Q: The target is a heme-binding protein from Methylophilaceae, or possibly one domain of it.

Target sequence: MDMNPKHLFINLAFAAASVSFQAHAFETQPVLNLETAQKIAAGCQAKATKEGWKMSITIVDAGANPIYFQRMNGAYIASAELSKLKALNSAGMQLPTSALEEFSFGKDKKGGPAPGLANLPGFVTLGGGIPFSVGKEFLGAIGVSGGMPDQDAACAQAGIDAIQSLLNK

Starting minibinder sequence: MEIVVVELELRLEEVMETFEELGRRYGLSAEEVFERFYSLLQSRLRSRGRYEVRLEGDRLYVYRRRR

The two are predicted to dock like this:
Amino acid sequence: MDMNPKHLFINLAFAAASVSFQAHAFETQPVLNLETAQKIAAGCQAKATKEGWKMSITIVDAGANPIYFQRMNGAYIASAELSKLKALNSAGMQLPTSALEEFSFGKDKKGGPAPGLANLPGFVTLGGGIPFSVGKEFLGAIGVSGGMPDQDAACAQAGIDAIQSLLNK
Amino acid sequence: MEIVVVELELRLEEVMETFEELGRRYGLSAEEVFERFYSLLQSRLRSRGRYEVRLEGDRLYVYRRRR
């Protein structure tokens, strides 16, 4: 096979054009799977069991689509819907719902700049929703309800911590 | 006659310190925190068809229309 300069130029030009065209077609991203969502829920459940808390736990993916839900025996009925709303609110802004709590009620609970936020439909301005990512890629959010907001957030964080090695890839 | 209810009114000046604090906590600028909050308002409220989220001068409003 001859190393003809003209033949080499033609091949290089074709390859470059092909790569350029494919780069505009689509992007890829990590997608939360059911097994990982179950591990997150198990981490929160383990924390809740140790502390004597009864929690509802909702996990949504990066599109805010539900992946997994569980309600521990004895969790109050309203906690199910609240856990869903916390997960949705957290996913929708990619920030913890404690940010909404602070925005609504202030850091010291003496009043925040937007108390009316708590009255809008589809909002839960209480801690317990937390987003999680793998590297810089948003992966999903967990929402927890059943205890006080700080307890709900602690359960949510314990769930994320339980899969931390998978999120550091 | 259409009735419009103001569900939320925020002065941006009054909320910016909170956005700055949240930004420092989460590694974001205050503007990025505002954009995420505004996006959340739009996504949760516009799907209901009766709500409008508007930025008018230095104020953020959420309006609800009655039939």

A: All structures and binding effects here are predictions, and none of these binders has been made or tested.

Q: Could L10→A with L40→A cost the binder some of its grip on the target?

A: Yes, the predicted grip loosens sharply, so the starting design remains the reference for comparison. Binder L40, in helix 2, nestles among target N89, G92, M93, L100 and F123, whereas alanine only grazes M93 and F123. In strand 1, A10 keeps target A114 but loses F103. Both mutations remove nonpolar bulk, which probably leaves gaps.

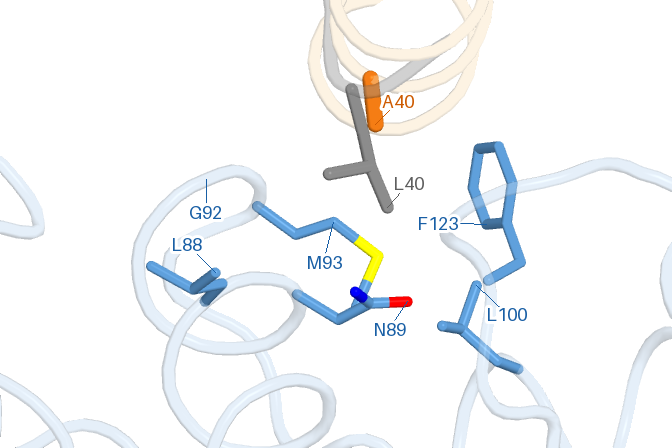
Binder L40→A near target N89, G92, M93, L100 and F123, with the old side chain gray, the new one orange and target residues blue. Dashes in these pictures mark polar contacts in a single prediction; the text goes by what most predictions agree on, which may be fewer bonds.

Q: Claim: the R48→Y, V62→Y mutant binds better than the reference. Agree or disagree?

A: Disagree; it is predicted to bind worse. Binder Y48, in helix 2, keeps target P121 and adds G122, but Y62, in strand 3, loses valine's contact with target L120. Binder R44 and L45 also slip off target L88 and P121, respectively, so the rings may disturb nearby packing.

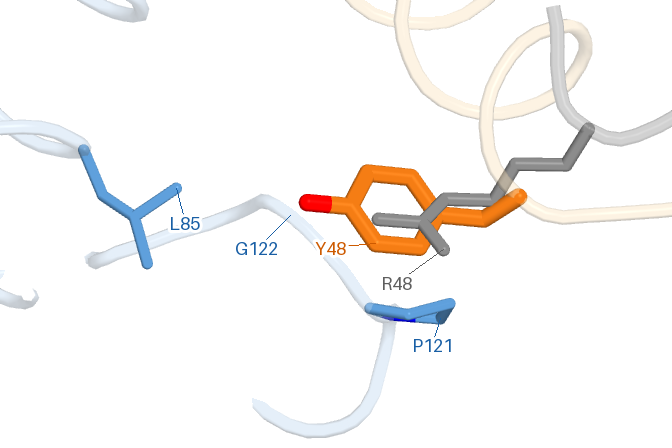
Binder R48→Y near target P121 and G122.

Q: What happens to binding when the binder carries R25→K and R44→Y?

A: Predicted binding deteriorates. In helix 1, binder K25 preserves the salt bridge to target E102. In helix 2, Y44 retains arginine's contacts with target L88 and F123 and adds hydrogen bonds to the backbone of L88 and N89. Binder L40 loses target N89, but the contacts offer no clear explanation overall.

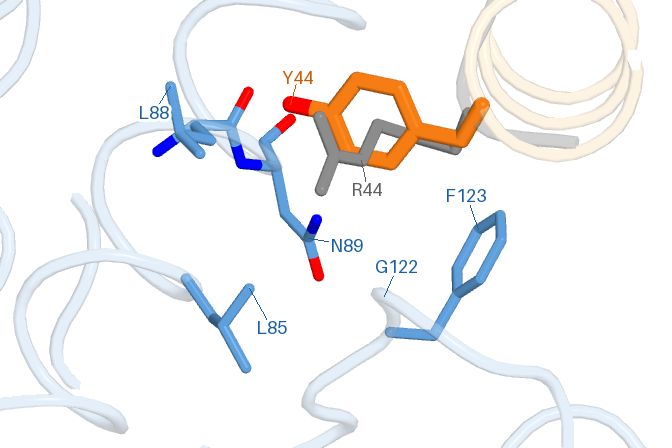
Binder R44→Y near target L88, N89 and F123.

Q: Could L40→A with Y51→W weaken the binder's hold?

A: Yes, the modelled hold is far weaker. Binder W51, in strand 2, adds target L120 to tyrosine's contact with P121. However, A40 again gives up most of leucine's contacts, and binder R44 loses target L88. The larger ring apparently cannot make up for the vacated space.

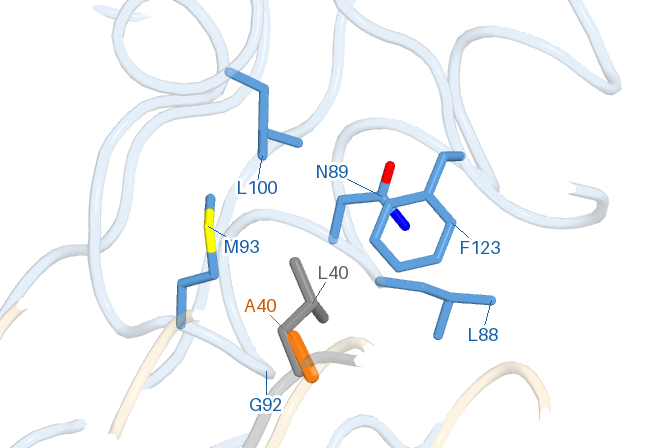
Binder L40→A near target N89, G92, M93, L100 and F123.

Q: Claim: E14→D with F19→H improves on the reference. Agree or disagree?

A: Disagree; binding is expected to be weaker. Both positions lie in the binder's helix 1. Residue 14 only brushes target P113 in either form, and H19 still meets target F103. Histidine is more polar than phenylalanine and may suit that greasy ring less, while aspartate's shorter side chain is less favorable in helices.

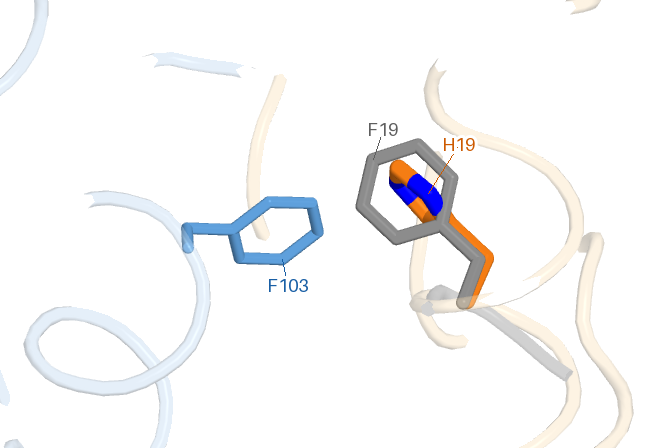
Binder F19→H beside target F103.

Q: What happens with L22→H and R44→F?

A: Predicted binding falls steeply. Binder L22, in helix 1, rests against target A99; histidine keeps that contact, reaches F103 and hydrogen-bonds to E102. Binder F44 adds target N89 and G122, while R36 loses target L95. More contacts need not mean better binding, and partly burying a polar histidine may cost more than its hydrogen bond returns.

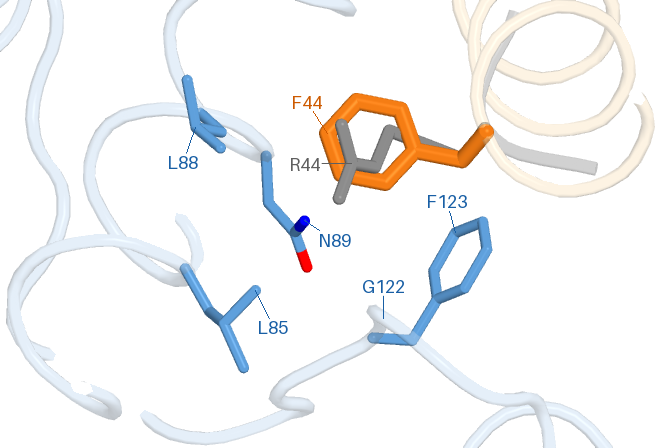
Binder R44→F near target L88, N89, G122 and F123.

Q: Could E14→Y with R36→E loosen the grip?

A: Yes, the computed grip loosens greatly. Binder R36, in helix 2, lies along target M93 and L95 and hydrogen-bonds to the backbone of Q94. Glutamate is shorter and cannot donate that bond, and it keeps only M93. Binder Y14 makes no lasting target contact, so losing the arginine is the likelier cause.

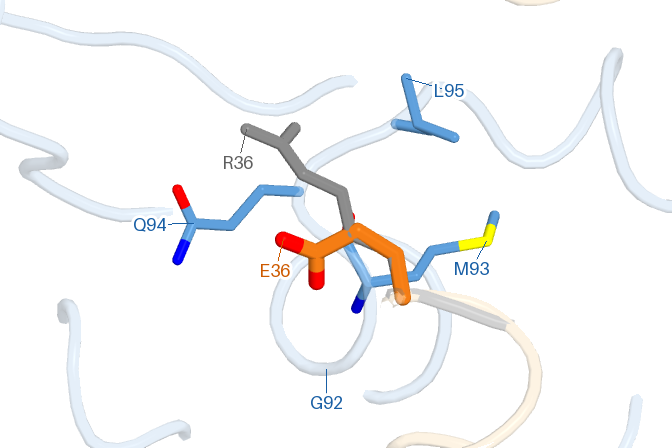
Binder R36→E near target M93, Q94 and L95.

Q: Claim: the F19→M, E21→R mutant is the better binder. Agree or disagree?

A: Agree, it is predicted to bind better, and it becomes the reference with both mutations kept. Binder E21, in helix 1, places a negative charge near target E102. Arginine turns that repulsion into a salt bridge and also leans against target K107. Binder M19 stays nonpolar and keeps target F103. The charge reversal is the natural explanation, though it is not isolated.

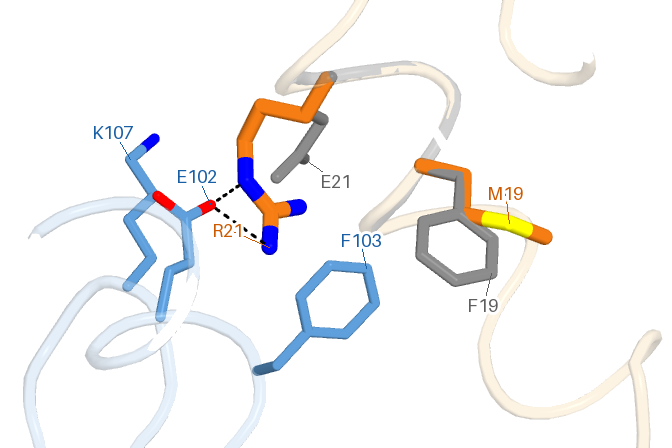
Binder E21→R and F19→M near target E102, F103 and K107.

Q: How does binding respond to L40→F and Y51→D?

A: It is predicted to deteriorate badly. Binder F40 keeps most of leucine's partners but loses target L100, suggesting that a flat ring fits less well. Binder D51 no longer holds target P121, whose ring suits an aromatic neighbor better than a small acid. Binder L45 loses P121 too.

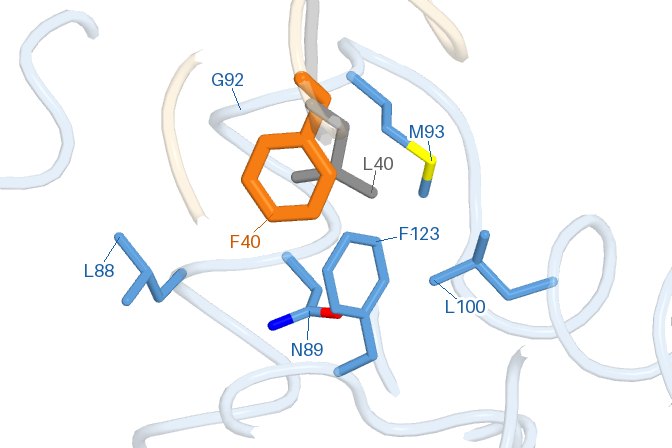
Binder L40→F near target N89, G92, M93, L100 and F123.

Q: Could R44→N with R48→I cost the binder some grip?

A: No, the predicted grip stays about the same, and the reference is unchanged. Binder N44 gives up target L88 but keeps F123 and hydrogen-bonds to the backbone of G122. Binder I48 touches target P121 as arginine does. Neither positive charge appears essential, although opposing effects could be cancelling.

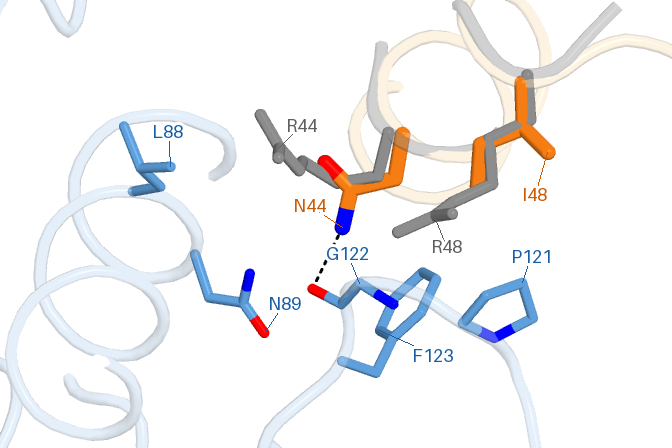
Binder R44→N and R48→I near target L88, P121, G122 and F123.

Q: Claim: V15→L with F37→L outdoes the reference. Agree or disagree?

A: Agree, modelled binding improves, and both mutations carry forward into the new reference. In helix 1, binder V15 touches only target P113 at this stage, while the longer leucine also reaches F103. In helix 2, L37 keeps target F103 and L117 but drops L100. Binder T18 gains target E102. Growing one side chain and trimming the other may improve the fit around F103.

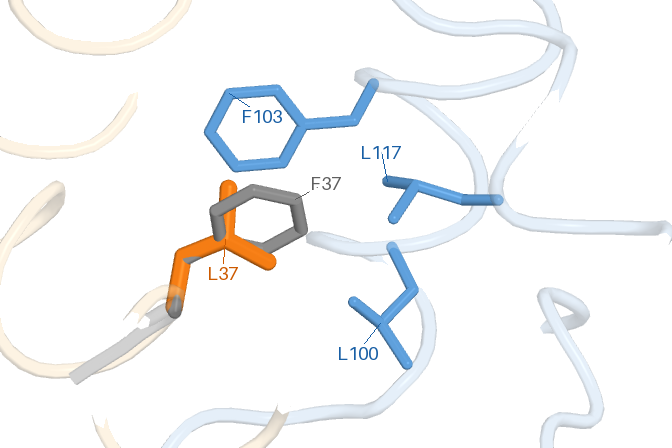
Binder F37→L near target L100, F103 and L117.

Q: What happens when the binder carries L40→A and R44→Y?

A: Predicted binding declines. Binder A40 merely skims target G92, M93 and F123. One helical turn away, Y44 adds contacts with target N89 and G92 and hydrogen-bonds to the backbone of L88 and G92. Tyrosine may partly cover for the missing leucine, but not enough to match the reference.

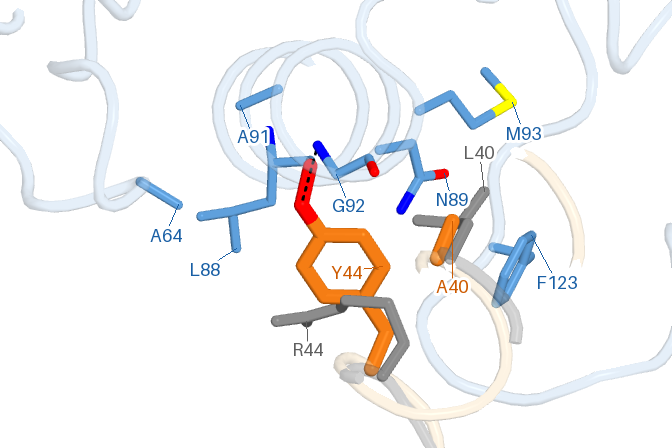
Binder R44→Y and L40→A near target L88, N89, G92, M93 and F123.

Q: Could L15→P with R48→F weaken the hold?

A: Yes, the computed hold weakens drastically. Binder P15 keeps target P113 but loses F103, and proline lacks the backbone NH that helps hold a helix together. Binder F48 adds target G122 alongside P121, which apparently does not compensate.

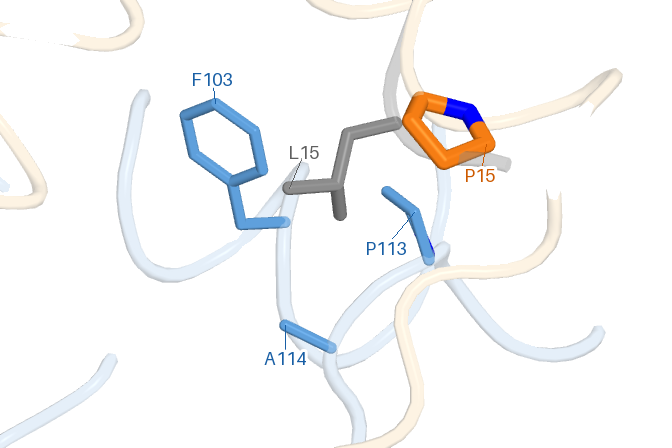
Binder L15→P near target F103 and P113.

Q: Claim: the L10→D, L60→I mutant binds better. Agree or disagree?

A: Disagree; it is expected to bind far worse. Binder D10 loses leucine's contact with target A114, and strand 1 appears to shift: binder L8 leaves target G116, while V6 and R11 find new contacts. Position 60, in strand 3, has no lasting target contact either way. A charge at the nonpolar position 10 is the likelier problem.

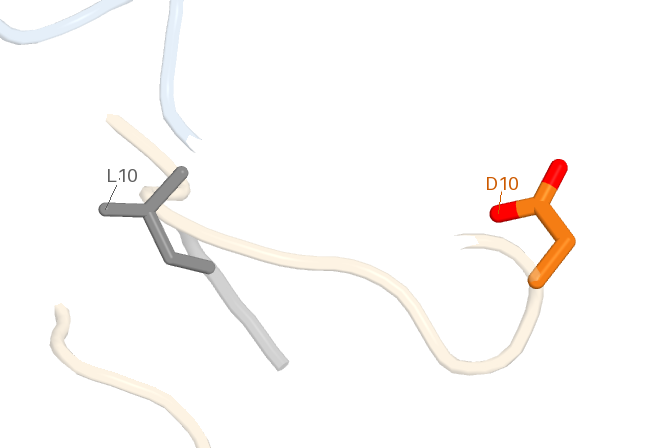
Binder L10→D, with the old binder overlaid on the new pose and no target residue near enough to draw.

Q: What do L41→F and L45→V do to binding?

A: Predicted binding drops a long way. In helix 2, binder F41 adds target L120 to leucine's contact with F123, but the shorter V45 loses P121 and scarcely reaches F123. Binder L37 and R48 also lose target L117 and P121, respectively. Redistributing the bulk probably unseats the helix from this target loop.

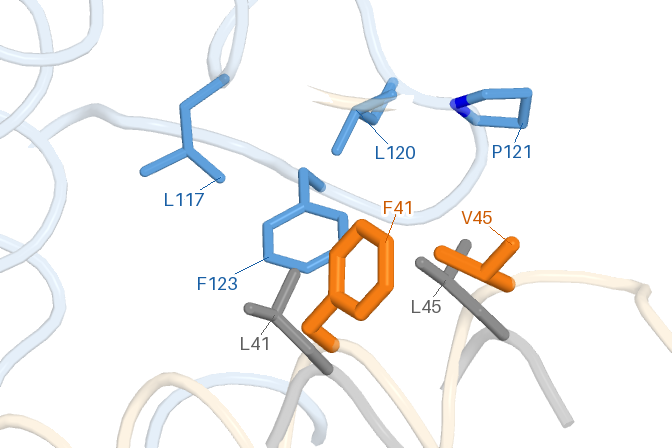
Binder L45→V and L41→F near target L117, L120, P121 and F123.

Q: Could L15→F with R21→K cost the binder some grip?

A: Yes, the modelled grip is much looser. Binder F15 meets target F103 and P113 as leucine does, though the ring could crowd them. Binder K21 loses the salt bridge to target E102 and the contact with K107, and T18 loses E102 as well. Positive charge alone seems insufficient at 21, where arginine's reach may matter.

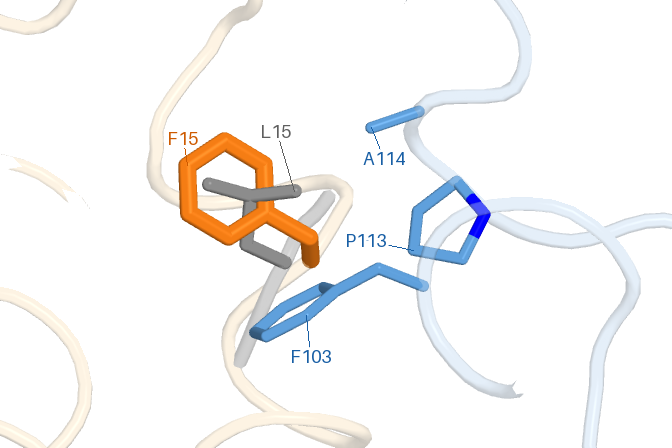
Binder L15→F near target F103 and P113.

Q: Claim: L22→P with R44→E makes a better binder. Agree or disagree?

A: Disagree; the prediction is far worse. Binder L22 now rests against target A99 and F103, which proline only grazes. It probably distorts helix 1, since binder L15 loses both its target contacts and R25 loses its salt bridge to target E102. Binder E44 keeps target F123 but gives up L88.

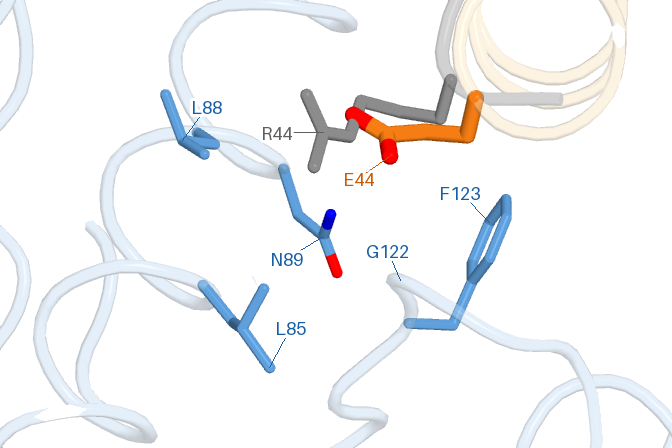
Binder R44→E near target L88 and F123.

Q: What happens to binding with L37→M and L40→V?

A: It is predicted to weaken. Binder M37 keeps target F103 but loses L117, and the shorter V40 no longer reaches target N89 or L100. Both replacements are nonpolar, so shape and reach seem to matter as well as greasiness.

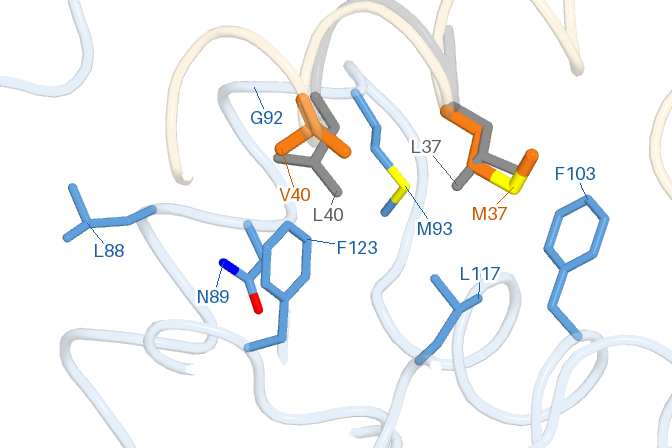
Binder L40→V and L37→M near target N89, M93, F103, L117 and F123.

Q: Could L22→S with R44→K loosen the grip?

A: Yes, the predicted grip loosens severely. Binder S22 trades leucine's contacts with target A99 and F103 for a hydrogen bond to E102, while R21 loses its salt bridge to that same residue. Binder K44 loses target L88, but so does N44 without a net penalty, which points suspicion toward the serine.

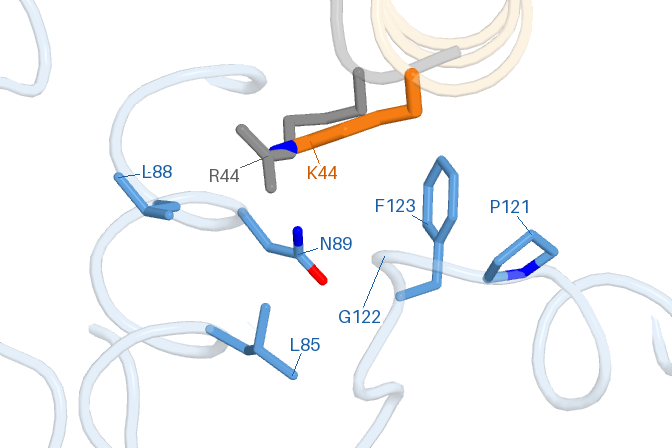
Binder R44→K near target L88 and F123.

Q: Which design comes out best overall?

A: The reference carrying V15→L, F19→M, E21→R and F37→L. It is predicted to bind far better than the starting design, with a confidently modelled interface.

Final sequence: MEIVVVELELRLEELMETMERLGRRYGLSAEEVFERLYSLLQSRLRSRGRYEVRLEGDRLYVYRRRR

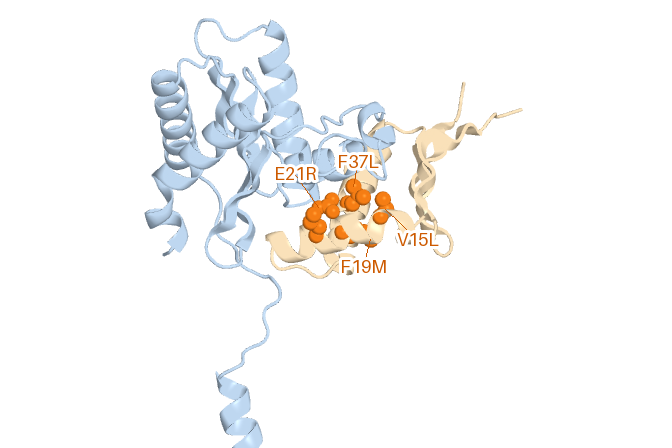
The final complex, with the target pale blue, the binder pale orange and side chains that differ from the start as orange spheres.

Q: What does this target want from a binder?

A: The predictions favor a well-fitted nonpolar surface with polar contacts at its edge, though the mutations come in pairs and individual roles are inferred. Around target F103, they favor binder L15, M19, L22 and L37, with L10 nearby against target A114. Binder L40 fills the site bounded by target N89, G92, M93, L100 and F123, and every mutant replacing it is predicted to bind worse. Binder L41, L45 and Y51 cover the target loop from P121 to F123.

At the edge, the predictions favor arginines at binder 21 and 25 to pair with target E102, and at 36 to reach the backbone of target Q94. Binder 44 and 48 have some latitude, accepting asparagine and isoleucine together, though no mutant with an aromatic ring at either improves.

The predictions argue against shrinking binder L40 or L45, putting polar or charged side chains at 10, 19, 22 or 51, placing acids at 21 or 36, and introducing proline into helix 1. Extra contacts or hydrogen bonds are not favored when they come at the expense of the nonpolar fit.